# Mutating a minibinder against a Rhodospirillales thioesterase domain-containing protein

The target was a thioesterase domain-containing protein from Rhodospirillales.

Target sequence: MTLVTPPGEAALDDAVLAAEDLAQRVGSALMERDRVGRSLGIALAGIGPGWASMEMTVRDDMINGHDICHGAYLFALADTACAYAGNSRNINTLSQGVSLAFVAPALKGERLSAEARECVTAGRSSYYDVCITRPNGDVVAILRGHCRTVGGAVLGAEDAFAKT

Starting binder: HEKTEAERDYEILAAKIREFLAENPDVPERAREILMAVMEDEELSPQEKVQLLMAVMHRYGLDMGEVVRDFFEEVEAAQ

Here is the predicted structure of the unmutated complex.
Amino acid sequence: MTLVTPPGEAALDDAVLAAEDLAQRVGSALMERDRVGRSLGIALAGIGPGWASMEMTVRDDMINGHDICHGAYLFALADTACAYAGNSRNINTLSQGVSLAFVAPALKGERLSAEARECVTAGRSSYYDVCITRPNGDVVAILRGHCRTVGGAVLGAEDAFAKT
Amino acid sequence: HEKTEAERDYEILAAKIREFLAENPDVPERAREILMAVMEDEELSPQEKVQLLMAVMHRYGLDMGEVVRDFFEEVEAAQ
């Protein structure tokens, strides 16, 4: 028999805070591990359950023969945002497929922002929308990412089971 | 109608959490309260419940043990 307590209102709030804290920890761990992101200067601007915001400045060595940012670097930025959003709940998740459209050119020196947000999760599949914008808000590229959960946790659970 | 993958996953996880709580009286009372509140909530979807339960177990160090490992193994075996 339990004493009368407030409904689970505060407990549910604490569960939500735990999810937010967990996303922050995953973001930090991925940033530490992410050699491609570090090499490209991709920075984590924000992360929460099911979303992430990444930034990248277009360098001179990213410019293609038409004096605009090579699409490969736009893909790397968008895909990184998708990966962080996809792993934000600490369930190991890998990209399974992407669709990318280039909407407008990005120019040398522009600081681009990629925001990834969960569209839907259906079982082990999850789908993310990513939008890359320049500082004035113009859309540069869009990506739809399909991610799939694999075994294990990004943090924690691997440490608990590590024997080697 | 048929259960979704999310409903099956939730049922697996919830059963393992209930077993863990019954077998481990030393679990902090607050962790127990939060886990039960999530499982008993009538507005959260099964997917949302799985996500919140995993986060709470991680915050209290519970997902480092057998519960999380056994959940992933059982989910993989079911698929």
């Amino acid at each position: 028999m339990t004493l009368v307590t407030p409904p689970g209102e505060a407990a549910l709030d604490d569960a939500v805070l735990a999810a937010e804290d967990l996303a922050q920890r995953v973001g930090s761990a991925l940033m530490e591990r992410d050699r491609v992101g570090r090499s490209l200067g991709i920075a984590l601007a924000g992360i929460g359950p099911g979303w992430a915001s990444m930034e990248m400045t277009v360098r001179d060595d990213m410019i293609n023969g038409h004096d605009i940012c090579h699409g490969a670097y736009l893909f790397a930025l968008a895909d990184t945002a998708c990966a962080y959003a996809g792993n934000s709940r600490n369930i190991n998740t890998l990209s399974q497929g992407v669709s990318l459209a280039f909407v407008a050119p990005a120019l040398k020196g522009e600081r681009l922002s990629a925001e990834a947000r969960e569209c839907v999760t259906a079982g082990r599949s999850s789908y993310y929308d990513v939008c890359i914008t320049r500082p004035n808000g113009d859309v540069v590229a869009i990506l739809r990412g399909h991610c799939r959960t694999v075994g294990g946790a990004v943090l924690g659970a691997e440490d608990a089971f590590a024997k080697t | 109608h048929e259960k979704t993958e999310a409903e099956r996953d939730y049922e697996i996880l919830a059963a393992k959490i209930r077993e863990f709580l019954a077998e481990n009286p030393d679990v902090p009372e607050r962790a127990r309260e939060i886990l039960m509140a999530v499982m008993e909530d009538e507005e959260l979807s099964p997917q949302e419940k799985v996500q919140l339960l995993m986060a709470v177990m991680h915050r209290y160090g519970l997902d480092m043990g057998e519960v999380v490992r056994d959940f992933f193994e059982e989910v993989e075996a079911a698929q």

All structures and effects on binding described here were computed, and none was measured.

## Along the target's N-terminal helix and Arg124 loop

Round 1 put Asp9→Glu/Arg30→Lys/Asp63→Phe into the starting binder, the first template, and was predicted to diminish binding sharply. In binder helix 1, Asp9 had formed a salt bridge with target Arg124, which the longer Glu only brushed. In helix 2, Lys30 kept the salt bridge to target Asp14 but lost arginine's contact with Ala11 and its hydrogen bond to the Ala10 backbone. Position 63 stayed off the interface. Preserving charge apparently did not preserve geometry.

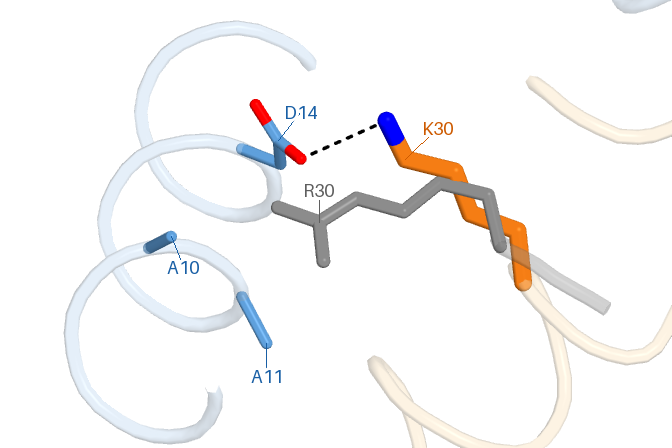
Arg30→Lys beside target Ala10, Ala11 and Asp14, with the old side chain gray, the new one orange and target residues blue. Each close-up shows one of several predicted models, with close polar atoms joined by dashes; the text goes by what most predictions agree on, which may be fewer bonds.

In round 2, Val56→Thr/Arg59→Lys left predicted binding about the same, and the template stayed. Both sit in binder helix 3. The more polar Thr56 loosened valine's contact with target Ala15, while Lys59 still lay against target Ala18 but gave up the salt bridge to Asp21. That bridge seemed dispensable.

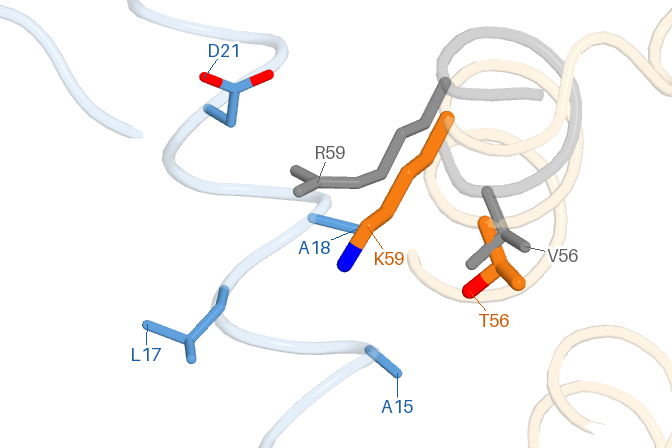
Val56→Thr and Arg59→Lys with target Ala15, Leu17, Ala18 and Asp21.

The calculation disfavored round 3, Asp41→Leu/Ala55→Ser. Loop residue 41 touched target Leu12 before and after. Ala55 had nestled against target Ala18, Ala19 and Leu22; serine lost Leu22, and binder His58 lost target Leu155. A hydroxyl may be a poor fit for this nonpolar patch, though Leu41 could have contributed.

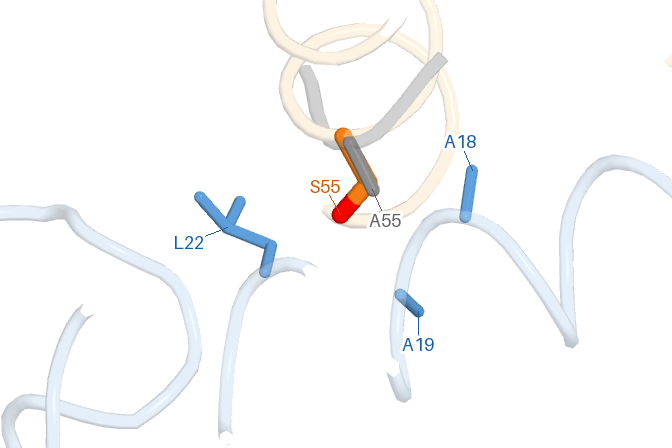
Ala55→Ser facing target Ala18, Ala19 and Leu22.

Round 4, Ala6→Asp/Ile34→Val/Gln51→His, was predicted to boost binding and became the template. Asp6 in helix 1 came within grazing distance of target Gly123. The smaller Val34 in helix 2 kept target Ala11 and Ala15 but no longer pressed against the charged Asp14. His51 in helix 3 retained glutamine's hydrogen bond and contact with target Arg89. These modest shifts did not clearly explain the gain.

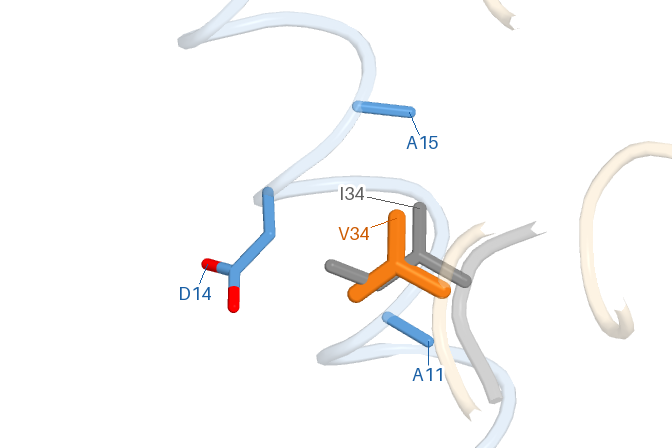
Ile34→Val near target Ala11, Asp14 and Ala15.

Asp9→Thr/Ala37→Leu, in round 5, was strongly disfavored by the calculation. Leu37 in helix 2 settled against target Gly8 and Ala11, which alanine had only skimmed. The short, neutral Thr9, however, left the interface and abandoned the salt bridge to target Arg124. Round 1 had lost the same bridge, making it the likelier cause.

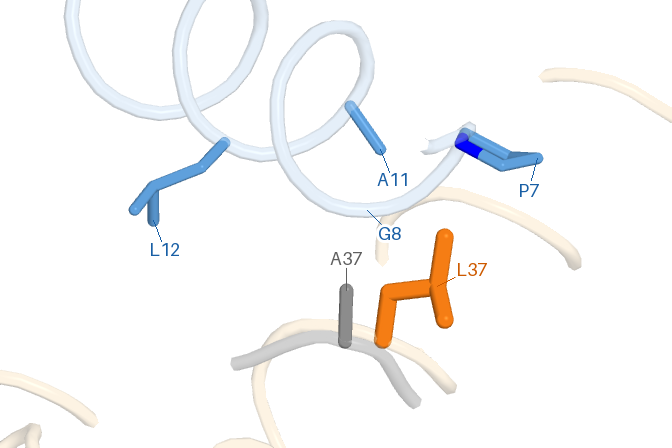
Ala37→Leu with target Pro7, Gly8, Ala11 and Leu12.

## Helix 3 and the start of helix 4

Round 6 introduced Asp41→Thr/His58→Tyr/Leu62→Pro, which the calculation favored, and all three entered the template. His58 had touched target Leu22, Arg25 and Leu155, with a hydrogen bond to Arg25. Tyrosine kept Leu22, reached Asn90, Ala160 and Phe161, and hydrogen-bonded to Asn90 instead. Pro62, at the start of helix 4, met target Phe161, whereas leucine had made no lasting contact. Residue 41 stayed at the edge of target Leu12. The two rings plausibly helped by covering nonpolar surface near the target's C-terminus, but neither was tested alone.

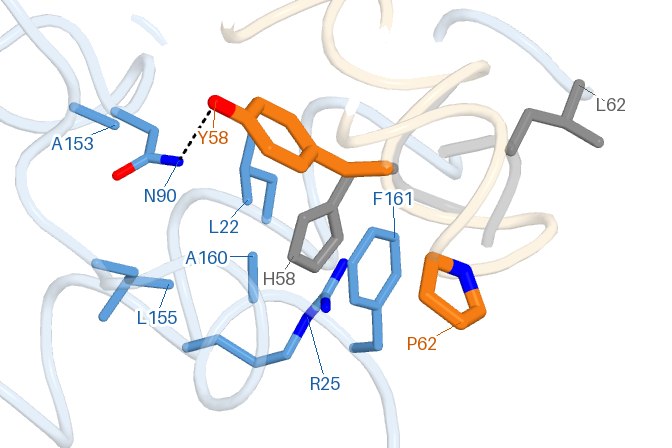
His58→Tyr and Leu62→Pro among target Leu22, Arg25, Asn90, Ala153, Leu155, Ala160 and Phe161.

Predicted binding hardly moved in round 7 with Gln47→Arg/Leu53→Met/Gly65→Pro, so none was kept. Arg47 in helix 3 rested on target Thr121 as glutamine had, position 53 remained out of contact, and Pro65 lost glycine's faint touch on target Phe161. Binder Tyr58 gained target Leu155 and a backbone hydrogen bond to Arg25, without evident benefit.

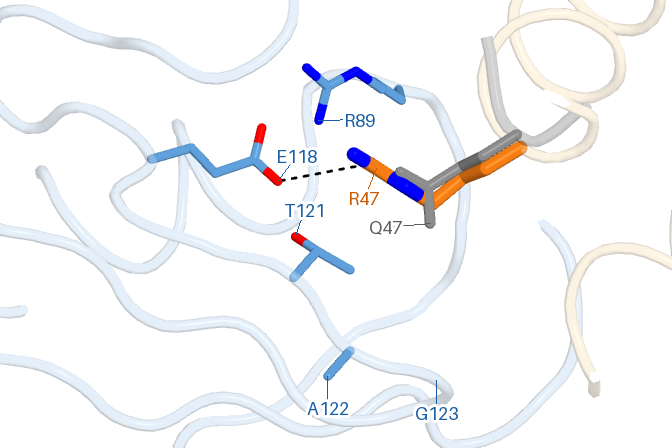
Gln47→Arg beside target Arg89, Glu118, Thr121, Ala122 and Gly123.

Round 8, Val56→Thr/Gly65→Pro, was neither favored nor disfavored, leaving the template unchanged. Thr56 again sat loosely over target Ala15 and Ala18, while Pro65 this time leaned on target Phe161. Binder Tyr58 made the same gains as in round 7 but lost its packing against target Asn90. Both mutated positions appeared tolerant of these replacements.

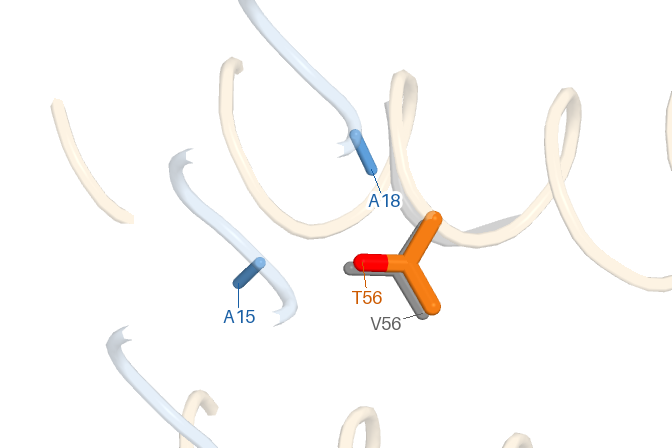
Val56→Thr over target Ala15 and Ala18.

## Charged residues and the alanine-rich face

A large drop in binding was predicted for round 9, Glu5→Lys/Leu52→Ile/Gln79→Met. Ile52 preserved leucine's contact with target Ala15, and terminal Met79 lost only a glancing touch on target Arg124. Glu5 had formed a salt bridge with that arginine; Lys5 made no lasting contact, and the bridge from binder Asp9 vanished too. Reversing a charge beside Arg124 probably disrupted the whole acidic site on helix 1.

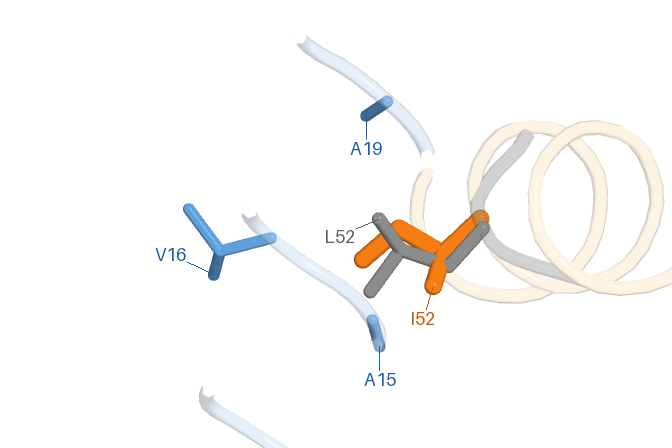
Leu52→Ile with target Ala15, Val16 and Ala19.

The calculation came down heavily against round 10, Arg30→Gln/Val38→His/Arg59→Lys. Neutral Gln30 could hydrogen-bond to target Asp14, but the salt bridge and the contacts with Ala10 and Ala11 were gone. The bulkier His38 in helix 2 pressed against target Ala11, Leu12 and Ala15, while binder Val34 shifted from Ala15 toward Asp14 and binder Ala37 lost Leu12. Lys59 kept target Ala18 and added Ala162. Since lysine had been tolerated there in round 2, the helix 2 mutations were the stronger suspects.

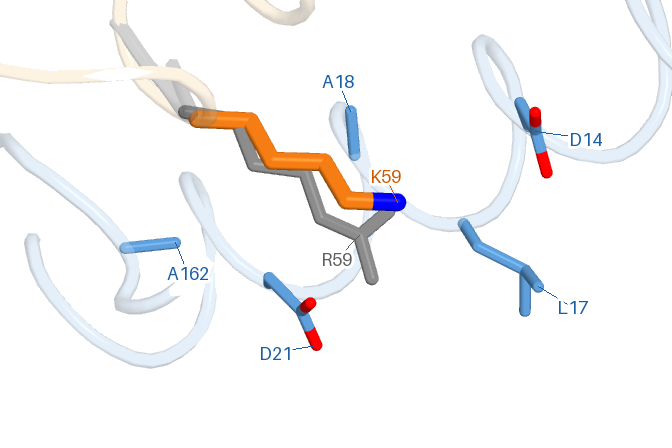
Arg59→Lys near target Asp14, Leu17, Ala18, Asp21 and Ala162.

Round 11 combined Asp6→Ser/Ala37→Glu/Arg59→Asp and was predicted to diminish binding. Ser6 lost a slight touch on target Gly123, and Glu37 spread a charged side chain across target Gly8, Ala11 and Leu12. Asp59 gave up arginine's contact with target Ala18 and sat close to the like-charged Asp21. Binder Tyr58 also lost packing against target Asn90. Repulsion at position 59 was a plausible cause: losing a salt bridge can cost less than pushing two carboxylates together.

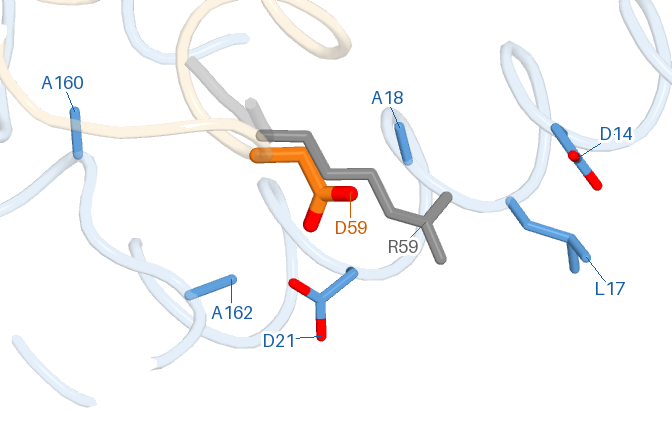
Arg59→Asp with target Asp14, Leu17, Ala18, Asp21, Ala160 and Ala162.

With Arg30→Phe/Ala55→Ile/Gly65→Val, round 12 was strongly disfavored. The binder could not be placed reliably, so its new contacts were unknown. Phenylalanine cannot reproduce arginine's polar bonds to target Ala10 and Asp14, and branched isoleucine may have been too large for the space Ala55 occupied against target Ala18 and Ala19. Gly65 had only skimmed target Phe161.

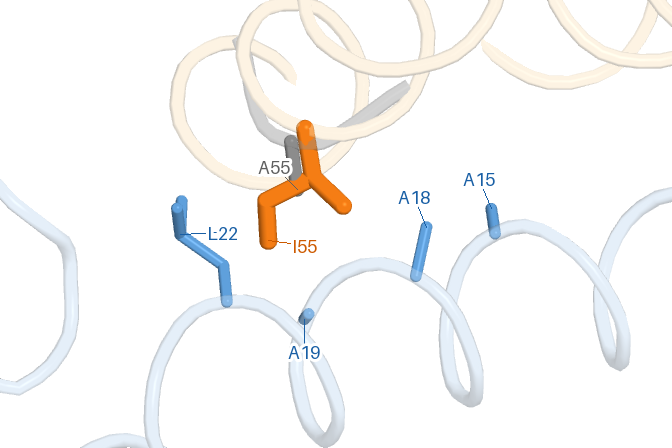
Ala55→Ile, overlaid on the template's pose, with target Ala15, Ala18, Ala19 and Leu22.

## Helix 4 and the flanks of the interface

Round 13, Gln47→Arg/Arg69→Glu, was predicted to boost binding, and the pair was carried forward. Arg47 kept target Thr121 and added a hydrogen bond to the Gly123 backbone. In helix 4, Arg69 had just reached target Ala157, whereas Glu69 lay against it and hydrogen-bonded to its backbone. Binder Leu52, Tyr58 and Pro62 also picked up target Val16, Ala157 and Glu158, respectively. A carboxylate suits the exposed backbone NH groups at the start of a helix, where Ala157 sits. Arg47 had brought no gain in round 7's combination, which pointed toward Glu69 or the pairing without settling it.

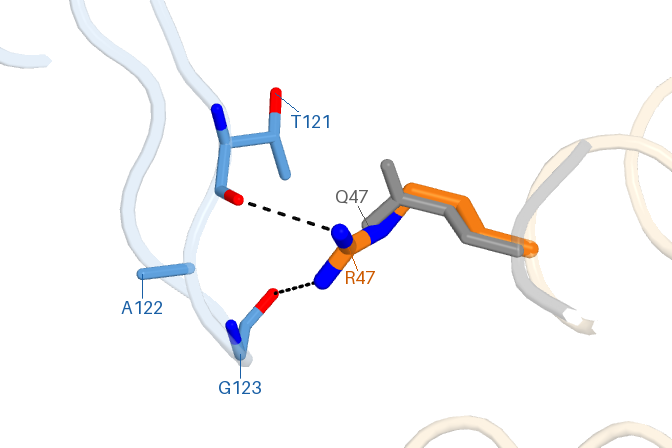
Gln47→Arg alongside target Thr121, Ala122 and Gly123.

The calculation disfavored Arg30→Leu/Pro62→Trp in round 14. Leu30 lost the polar bonds to target Ala10 and Asp14. Despite its size, Trp62 only grazed target Phe161, where proline had fitted against both Glu158 and Phe161. Smaller contacts shifted both ways, including binder Met54 losing target Ile91. Either mutation could account for the decline.

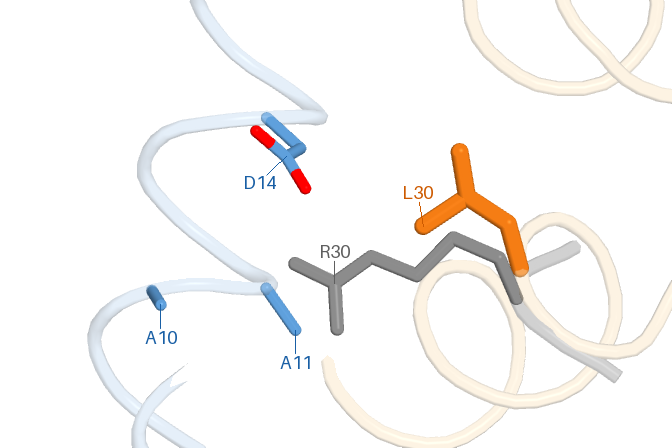
Arg30→Leu opposite target Ala10, Ala11 and Asp14.

Round 15, Arg30→Leu/Val38→Trp/Glu76→Tyr, was predicted to diminish binding greatly. Leu30 left the interface, while Trp38 extended from target Leu12 to Pro7 and Ala15. Tyr76 in helix 4 traded glutamate's hydrogen bond to the target Gly152 backbone for one to Thr149, and spread over Arg124, Val150 and Gly151. Binder Arg59 and Tyr60 engaged target Asp14, but binder Val34, Thr41 and Leu52 lost contacts along the same target helix. The added aromatic surface apparently could not make up for losing Arg30, and may itself have disturbed the fit.

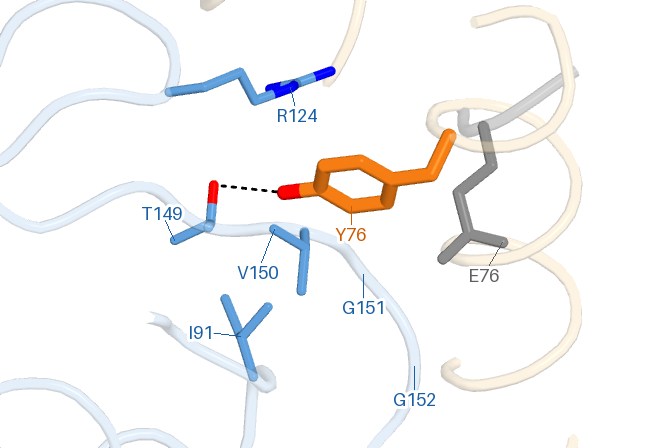
Glu76→Tyr among target Ile91, Arg124, Thr149, Val150, Gly151 and Gly152.

In round 16, Met36→Leu/Val56→Thr/Arg59→Lys made little difference to predicted binding and was not adopted. Position 36 stayed away from the target, and Thr56 again loosened the contact with target Ala15. Lys59 kept target Ala18 and exchanged the Asp21 salt bridge for contact with Ala162, echoing the tolerance seen in round 2.

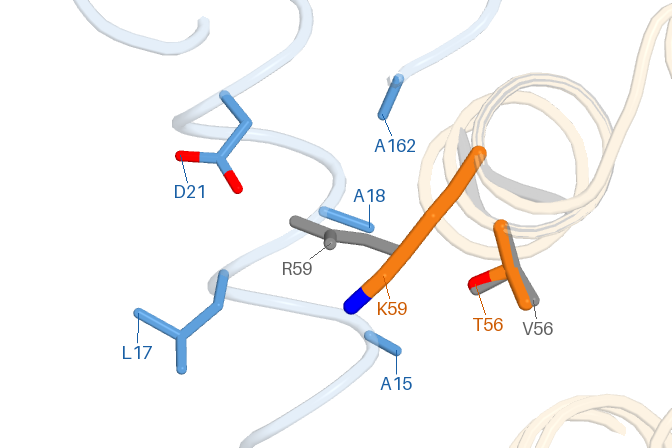
Val56→Thr and Arg59→Lys beside target Ala15, Leu17, Ala18, Asp21 and Ala162.

## The complete interface

The best design came from round 13 and carried Ala6→Asp/Ile34→Val/Asp41→Thr/Gln47→Arg/Gln51→His/His58→Tyr/Leu62→Pro/Arg69→Glu. The calculation strongly favored it over the starting binder and modelled its interface confidently.

Final binder: HEKTEDERDYEILAAKIREFLAENPDVPERAREVLMAVMETEELSPREKVHLLMAVMYRYGPDMGEVVEDFFEEVEAAQ

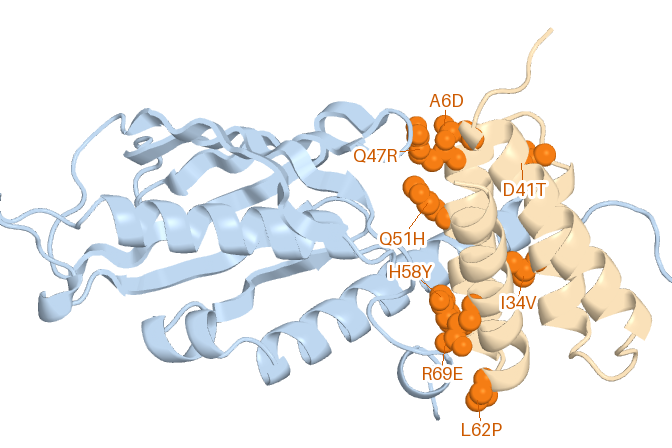
The final complex, with the target pale blue, the binder pale orange and side chains that differ from the start as orange spheres.

The predictions favored keeping two charged anchors: binder Glu5 and Asp9 against target Arg124, and binder Arg30 against target Asp14 and the Ala10 backbone. Every variant that changed one fared worse, even with charge preserved, although other mutations always came along.

Against the target's alanine-rich helix, they favored compact nonpolar side chains: Val34, Val38, Leu52 and especially the small Ala55. Position 56 accepted Val or Thr, and position 59 Arg or Lys.

Around the target's loops and C-terminal segment, the preferred design set Tyr58 against Leu22 and Asn90, Pro62 against Phe161, and Met54 and Phe72 against Ile91. Hydrogen bonds ran from binder His51 to target Arg89, and from binder Arg47, Glu69 and Glu76 to the target backbone at Gly123, Ala157 and Gly152.

The combinations disfavored by the calculation suggested avoiding a positive charge at binder position 5, an acid at 59, a polar or bulky residue at 55, and larger side chains at 37, 38 or 62. Extra contact area did not rescue predicted binding when a charged anchor was lost.